# Fitting a minibinder around a tryptophan loop

A tryptophan sits on a loop of the target, a gamma-glutamylcyclotransferase AIG2-like domain-containing protein from an Acidimicrobiaceae bacterium. Facing that loop and the nearby strands is a 79-residue minibinder with two helices. All structures and effects described here come from computation, not from experiment.

Target sequence: MEALAVYGTLAPGEKNHWVLSRIGGEWCTGTVRGYTFEITWGAAEGYEGFVADESGGLVQVAVLRSSQLANRWREIDDFEGAGYERRSVDVTLGSGAVVAAQIYVALTDS

Starting binder: QGRLNPTPEEKRRLRRIYRQLARQNPEFVDWDRRPAPGEEPRFKDRESERRFMRRFFRRIRPLMRRIRRRARREEAAAQ

In silico complex, binder last:
């Protein structure tokens, strides 16, 4: 069972959710520690990013939990593409349970 | 609450870095189109955009760390 946390246009009801909508699984909501930011200028306008930070704020995320994700990572990575890398983070669900999920981050040391 | 809000001065610094990086990396830019004043160059394709954005995010990392530290201090003071 794998999980993907999203904070932008891939979330249910958002512009690019169609990328994920055919992946069977369960959607729920949660929070992750960190910050989001948006680029509001130039050719990169509309880029959104997430920075994981245990001392940061609470970022609302939608979480897809699905066994099908293992076979879809390349497709999702290819869509996200420009300037993002996938990392594992801990997500606190509405129940209080903490689950590991993949999230796309805009800034990385790797 | 977890939203990073750069100041207008910080946004100008980020934009300046973006423009300088585009000029330094002409292989990623579509030179068949001249940008209007104030407009950013267009990328040749998605792979060029990907490579440029990775370099851009790496270049702004120190400034983004300073911005995040300020946001963290403000959030802690509000609690």
């Amino acid at each position: 069972m794998e999980a993907l946390a999203v904070y932008g246009t891939l979330a249910p009801g958002e512009k690019n959710h169609w990328v994920l909508s055919r992946i069977g699984g369960e959607w729920c909501t949660g929070t992750v520690r960190g910050y989001t930011f948006e680029i509001t200028w130039g050719a990169a306008e509309g880029y959104e990013g997430f920075v994981a930070d245990e001392s940061g704020g609470l970022v609302q995320v939608a979480v897809l939990r699905s066994s099908q994700l293992a076979n879809r990572w390349r497709e999702i990575d290819d869509f996200e593409g420009a300037g993002y890398e996938r990392r594992s983070v801990d997500v606190t669900l509405g129940s209080g349970a903490v689950v590991a999920a993949q999230i796309y981050v805009a800034l990385t040391d790797s | 609450q977890g939203r990073l809000n750069p100041t207008p001065e910080e946004k100008r610094r980020l934009r300046r870095i973006y423009r300088q990086l585009a000029r330094q990396n002409p292989e990623f830019v579509d030179w068949d189109r001249r940008p209007a004043p104030g407009e950013e160059p267009r990328f040749k394709d998605r792979e060029s955009e990907r490579r440029f954005m990775r370099r851009f995010f790496r270049r702004i990392r120190p400034l983004m760390r300073r911005i995040r530290r300020r946001a963290r201090r403000e959030e802690a003071a509000a609690q």

Each round alters the incumbent, the best design so far, and is compared with it. All changes are made in the binder.

## The second helix and the binder's loops

We begin with E47R and M64F in the second helix. E47 has no steady target contact, while M64 rests against target F37 and L107. With both changes, would the complex be more or less stable?

It is predicted to be about equally stable, so the starting design stays. R47 finds no partner, and F64 keeps target F37 while trading L107 for V51 and T108. The ring seems to exchange one set of contacts for a comparable one.

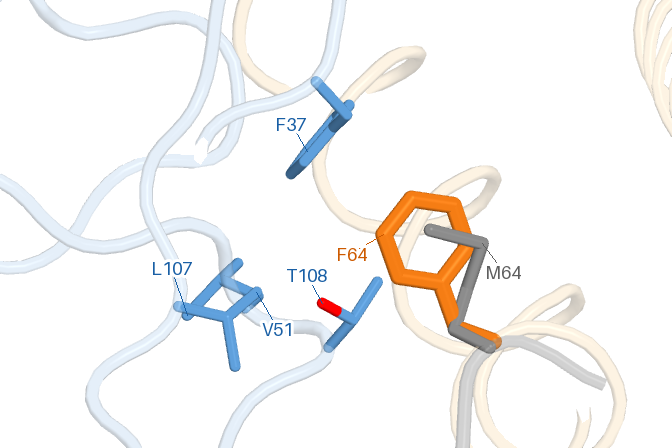
M64F beside target F37, V51, L107 and T108, with the old side chain gray, the new one orange and target residues blue. These views use one predicted model apiece and draw its polar contacts as dashes; the description keeps to bonds found in a majority of the models.

Q1N and R34P both fall in loops. Q1 grazes target G57 and L58, and R34 has no regular partner. Is the pair tolerated without loss of affinity?

Yes, and predicted affinity even improves, making this the incumbent. N1 only brushes target Y35, G57 and L58, and P34 stays clear, though binder F56 now reaches the tryptophan, target W41. Proline may stiffen its loop, but neither change can be credited alone.

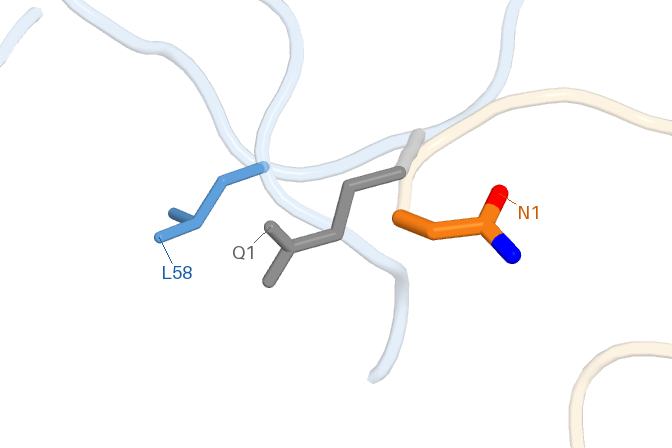
Q1N near target L58.

E40W alters a loop glutamate that lies against target G42. What's the verdict?

Very favourable: predicted binding improves greatly, and the change is carried forward. W40 packs against target W41, G42 and E45, and hydrogen-bonds to E45 and the G42 backbone. Binder R3 also gains a salt bridge to target E48. Tryptophan probably suits this spot because it offers a broad face and a hydrogen-bond donor, while removing a negative charge near target E45.

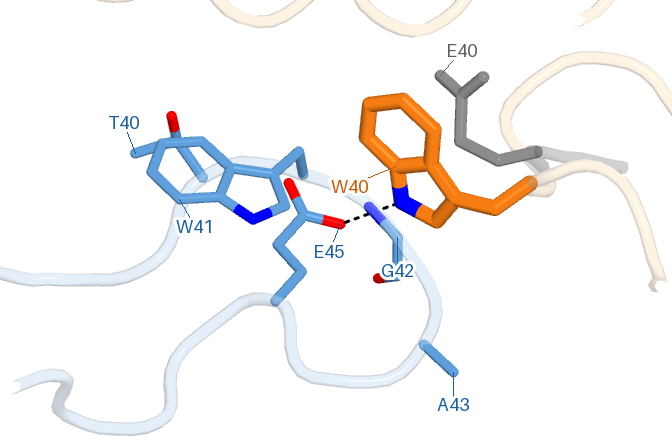
E40W with target T40, W41, G42, A43 and E45, the old binder laid onto the new pose.

## The first helix at the tryptophan loop

Y18F removes the hydroxyl from a first-helix tyrosine that contacts target W41 and G42. Is the effect on affinity positive, negative or null?

Strongly negative in the prediction, so Y18 stays. F18 holds target W41 but loses G42. The binder shifts, K11 and R15 leave target T40, and the R3 salt bridge breaks. The hydroxyl may help seat the helix, although no hydrogen bond to the target accounts for this.

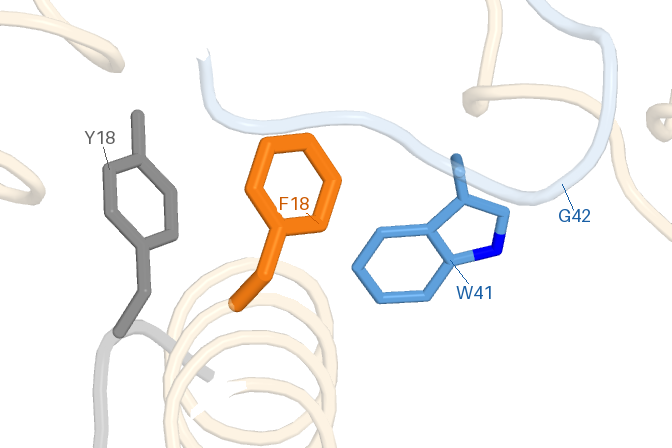
Y18F beside target W41 and G42.

Y18M puts a flexible chain in place of that same ring against target W41 and G42. Is this variant expected to keep, gain or lose binding?

It is likely to lose binding, and is set aside. M18 also reaches only target W41, and the first helix again lets go of target T40. Both substitutions suggest that a greasy side chain is not enough here without tyrosine's polar tip.

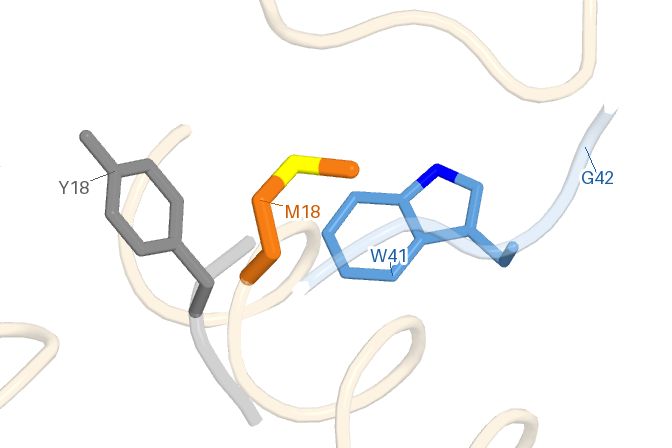
Y18M beside target W41 and G42.

## Around target D78 and A82

E49R reverses the charge of a second-helix residue that leans on target A82. Does binding survive intact?

No, it is predicted to weaken, and E49 stays. R49 merely skims target G81 and A82. Glutamate may fit this spot better or help position the binder's nearby arginines, but the contacts do not settle why.

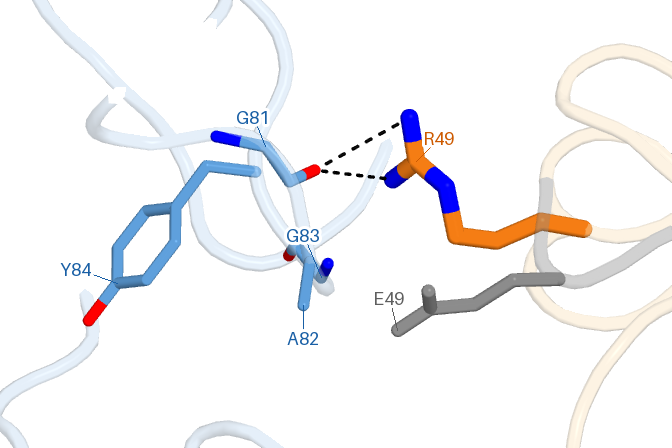
E49R near target G81, A82, G83 and Y84.

R46K alters an arginine that packs against target D78, forms a salt bridge with it and hydrogen-bonds to its backbone. Would lysine make the complex more or less stable?

Less stable, by prediction, so R46 remains. K46 has only glancing contact with target D78 and A82. Since the charge is the same, arginine's reach and its flat tip, rich in hydrogen-bond donors, probably matter.

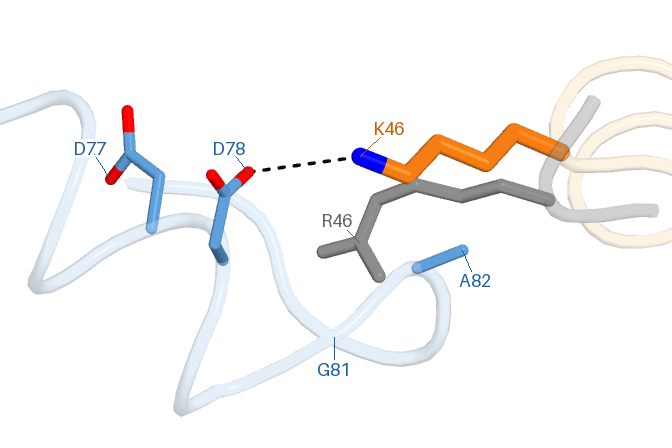
R46K near target D77, D78, G81 and A82.

L14V and E49I come together. L14, in the first helix, touches target W41, and E49 touches target A82. Are they tolerated without loss of affinity?

No, much predicted affinity is lost, and the incumbent holds. V14 still meets target W41, but I49 has no steady contact, and binder K11 and R15 slip off target T40. Both new residues branch close to the backbone, which helices tend to disfavour, but this round cannot divide the blame.

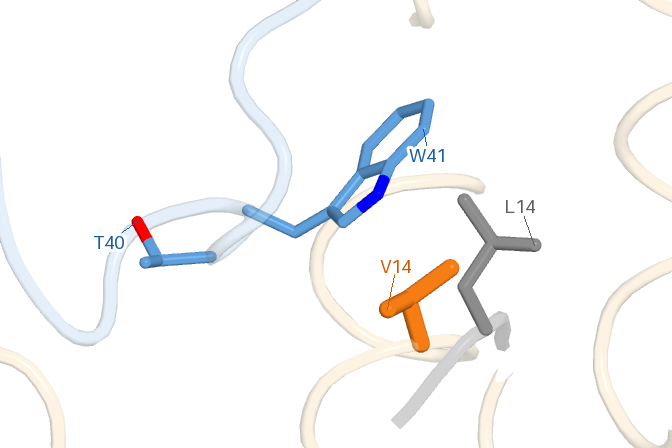
L14V beside target T40 and W41.

## From the tryptophan across the strands

L14T and F57Y each introduce a hydroxyl. L14 lies on target W41, while F57, in the second helix, spans target W41, G83, A106, L107 and T108. What's the verdict on this pair?

Very unfavourable for predicted binding, and neither is kept. The variant yields no reliable docked arrangement, so there are no new contacts to read. Threonine may cover the tryptophan poorly, or tyrosine may crowd its neighbours.

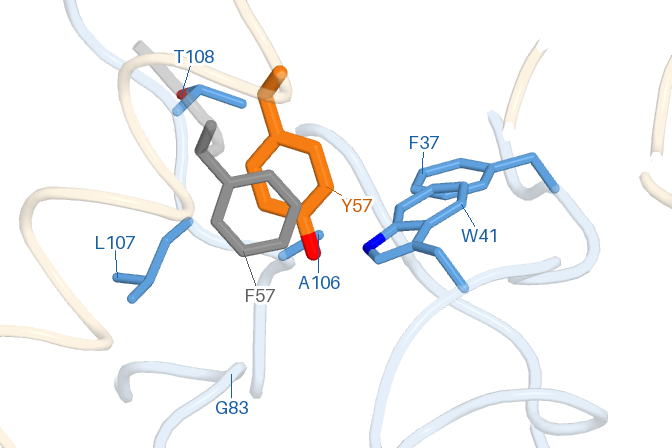
F57Y with target F37, W41, G83, A106, L107 and T108.

L4K and M53S replace two hydrophobic residues. Loop residue L4 rests on target Y35 and F37 and makes a backbone hydrogen bond with T36, while M53, in the second helix, covers target G83. Is their effect positive, negative or null?

The computed effect is strongly negative, and both are dropped. K4 retains only target Y35, binder G2 loses its hydrogen bonds to target T36 and L58, and S53 hardly reaches target A82 and G83. A loosened N-terminal segment, a gap left by serine, or both could be responsible.

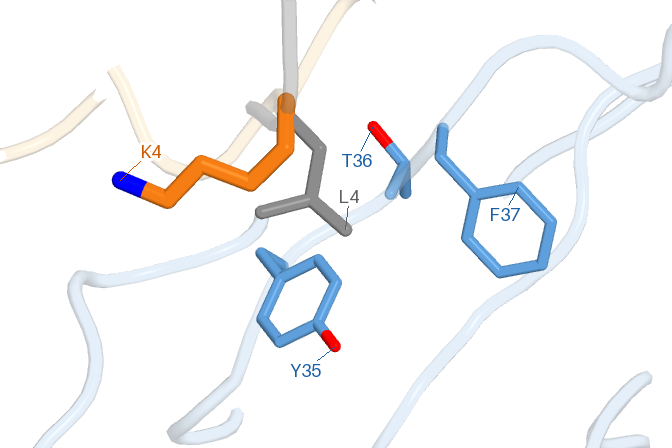
L4K beside target Y35, T36 and F37.

F57Q and R61S both sit in the second helix. F57 spans target W41, G83 and A106 through T108, while R61 just brushes target S110. Should we expect the variant to keep, gain or lose binding?

It is likely to gain binding, and becomes the incumbent. Q57 hydrogen-bonds to the backbone of target A106 and packs against L107, while S61 makes no steady contact. Binder I60 now meets target W41, and M64 moves from target F37 to L107. An amide may suit the available backbone better than a ring does, though R61S could share the credit.

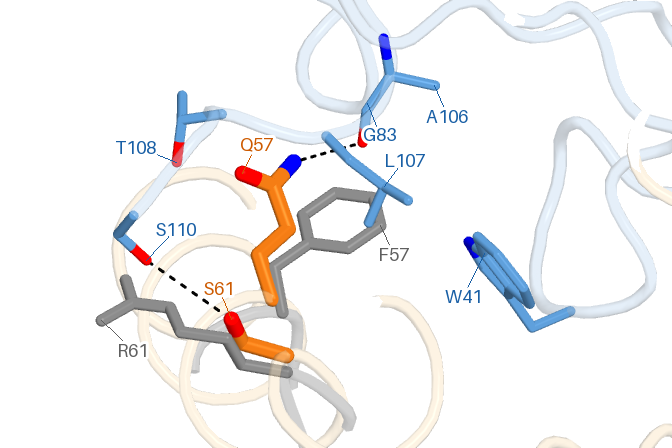
F57Q and R61S with target W41, G83, A106, L107, T108 and S110.

F56E changes the neighbouring phenylalanine, which lies against target W41. Does binding survive this intact?

No, it weakens sharply in the prediction, so F56 stays. E56 has no lasting contact, the binder moves, and G2 loses its hydrogen bonds to target T36 and L58. A carboxylate, which prefers water, is probably a poor cover for the tryptophan's nonpolar face.

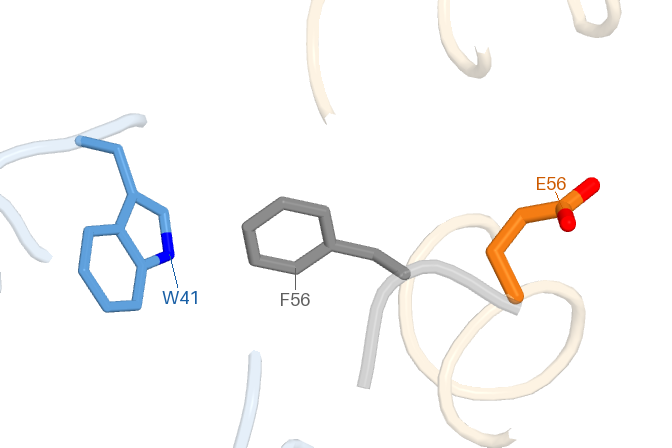
F56E beside target W41.

## Along both helices and the N-terminal segment

R15H and A71V alter one residue in each helix. R15 packs against target T40, and A71 against target Y35. Would the complex be more or less stable with them?

The prediction is about equally stable, leaving the incumbent in place. H15 adds hydrogen bonds to target T40 and its backbone, but V71 only grazes target Y35, and binder W40 loses its bond to target G42. Gains and losses may cancel.

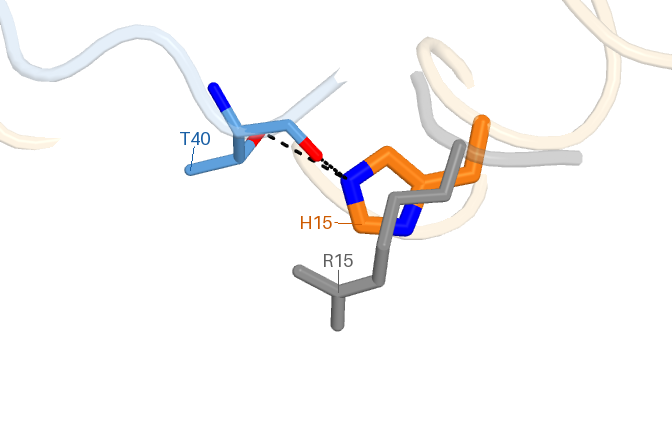
R15H beside target T40.

L4N and R68E come as a pair. L4 contacts target Y35, T36 and F37. R68, in the second helix, lies on target Y35 and V51 and forms salt bridges with D53 and D109. Are these changes tolerated without loss of affinity?

No, predicted affinity falls steeply, and both are discarded. No trustworthy placement of the binder emerges. Glutamate would plausibly repel the target's aspartates, and asparagine would offer its aromatic rings less nonpolar surface, but the effects cannot be separated.

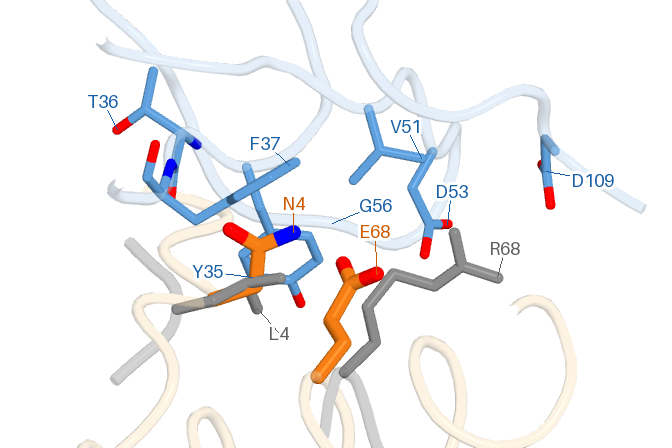
R68E and L4N with target Y35, T36, F37, V51, D53, G56 and D109, the variant laid onto the earlier design's pose.

R65K alters a second-helix arginine that lightly touches target S110. What's the verdict here?

Neutral, with predicted binding essentially unchanged, so R65 stays. K65 touches target S110 just as lightly. Unlike R46, this arginine has no salt bridge to the target to lose, which may explain the tolerance.

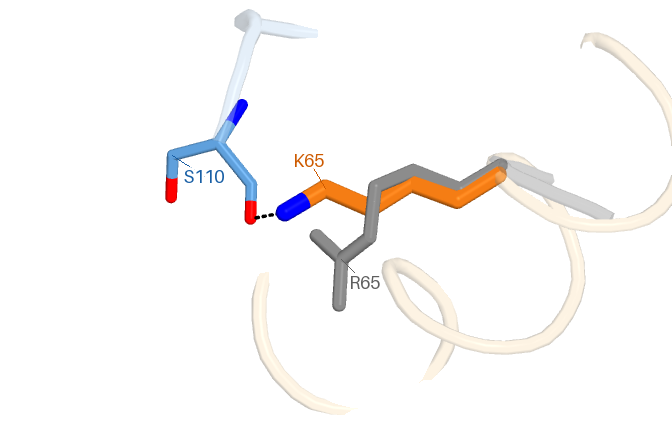
R65K near target S110.

E49I now appears alone, replacing the glutamate that leans on target A82. Is its effect on affinity positive, negative or null?

Strongly negative, as modelled, and E49 is retained. I49 still packs on target A82, so local contact does not explain the loss. Elsewhere, binder G2 and W40 lose hydrogen bonds to the backbones of target L58 and G42. This change could account for the earlier result with L14V, leaving that valine's effect unknown.

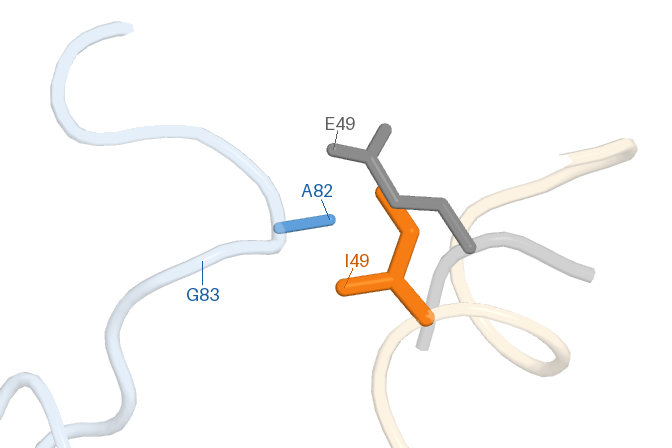
E49I beside target A82 and G83.

F56M replaces the ring lying on target W41 with methionine. Is the variant expected to keep, gain or lose binding?

It is likely to keep it, which leaves the incumbent standing. M56 still packs against target W41. Taken with F56E, this suggests that the position needs nonpolar bulk, though not necessarily a ring.

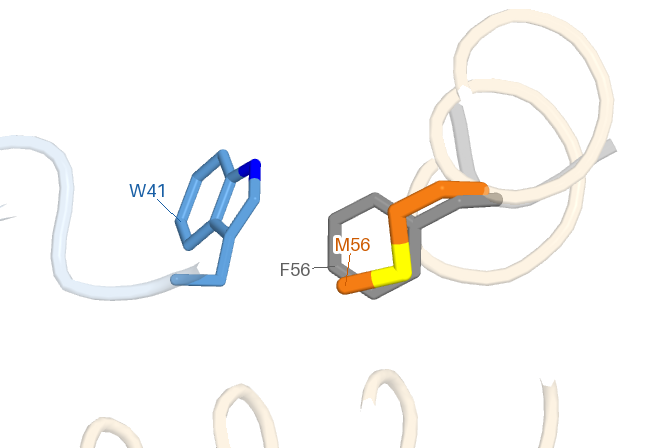
F56M beside target W41.

R46W and E49P fall about a helical turn apart. R46 forms a salt bridge with target D78, and E49 rests on target A82. Does binding survive them intact?

No, it is predicted to weaken greatly, and neither is adopted. W46 has no steady partner, and P49 scarcely meets target A82. Losing the salt bridge or distorting the helix with proline could each contribute.

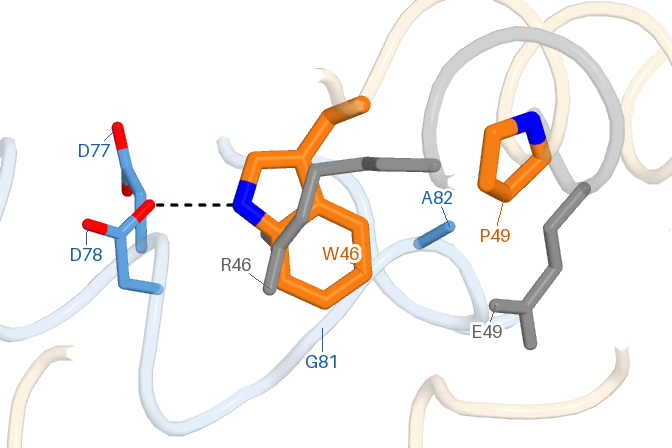
R46W and E49P near target D77, D78, G81 and A82.

## What this target wants

The best design carries Q1N, R34P, E40W, F57Q and R61S. It has a confidently modelled interface and is predicted to bind far better than the start.

Final binder: NGRLNPTPEEKRRLRRIYRQLARQNPEFVDWDRPPAPGEWPRFKDRESERRFMRRFQRRISPLMRRIRRRARREEAAAQ

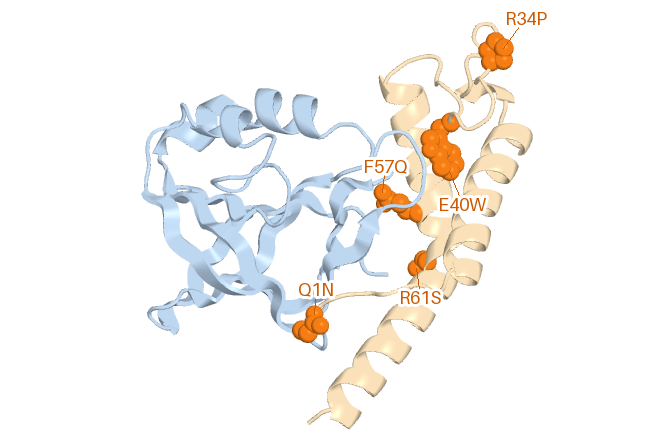
The whole final complex, with the target pale blue, the binder pale orange and side chains that differ from the start as orange spheres.

The predictions favor enclosing target W41 with binder L14, Y18, W40, F56 and I60. Tryptophan at binder position 40 gives the clearest gain, combining packing with hydrogen bonds. Position 18 prefers tyrosine to phenylalanine or methionine, while position 56 accepts phenylalanine or methionine but not glutamate.

Away from that loop, they favor arginine at binder position 46 for target D78, glutamate at 49 beside target A82, and, alongside S61, glutamine at 57 for the target A106 backbone. Nonpolar L4 against target Y35 and F37, and positive R68 between target D53 and D109, also look worth keeping, though each was changed only in a pair.

The predictions argue against stripping nonpolar cover from target W41, giving up the salt bridges to the target's aspartates, or putting arginine or isoleucine at binder position 49.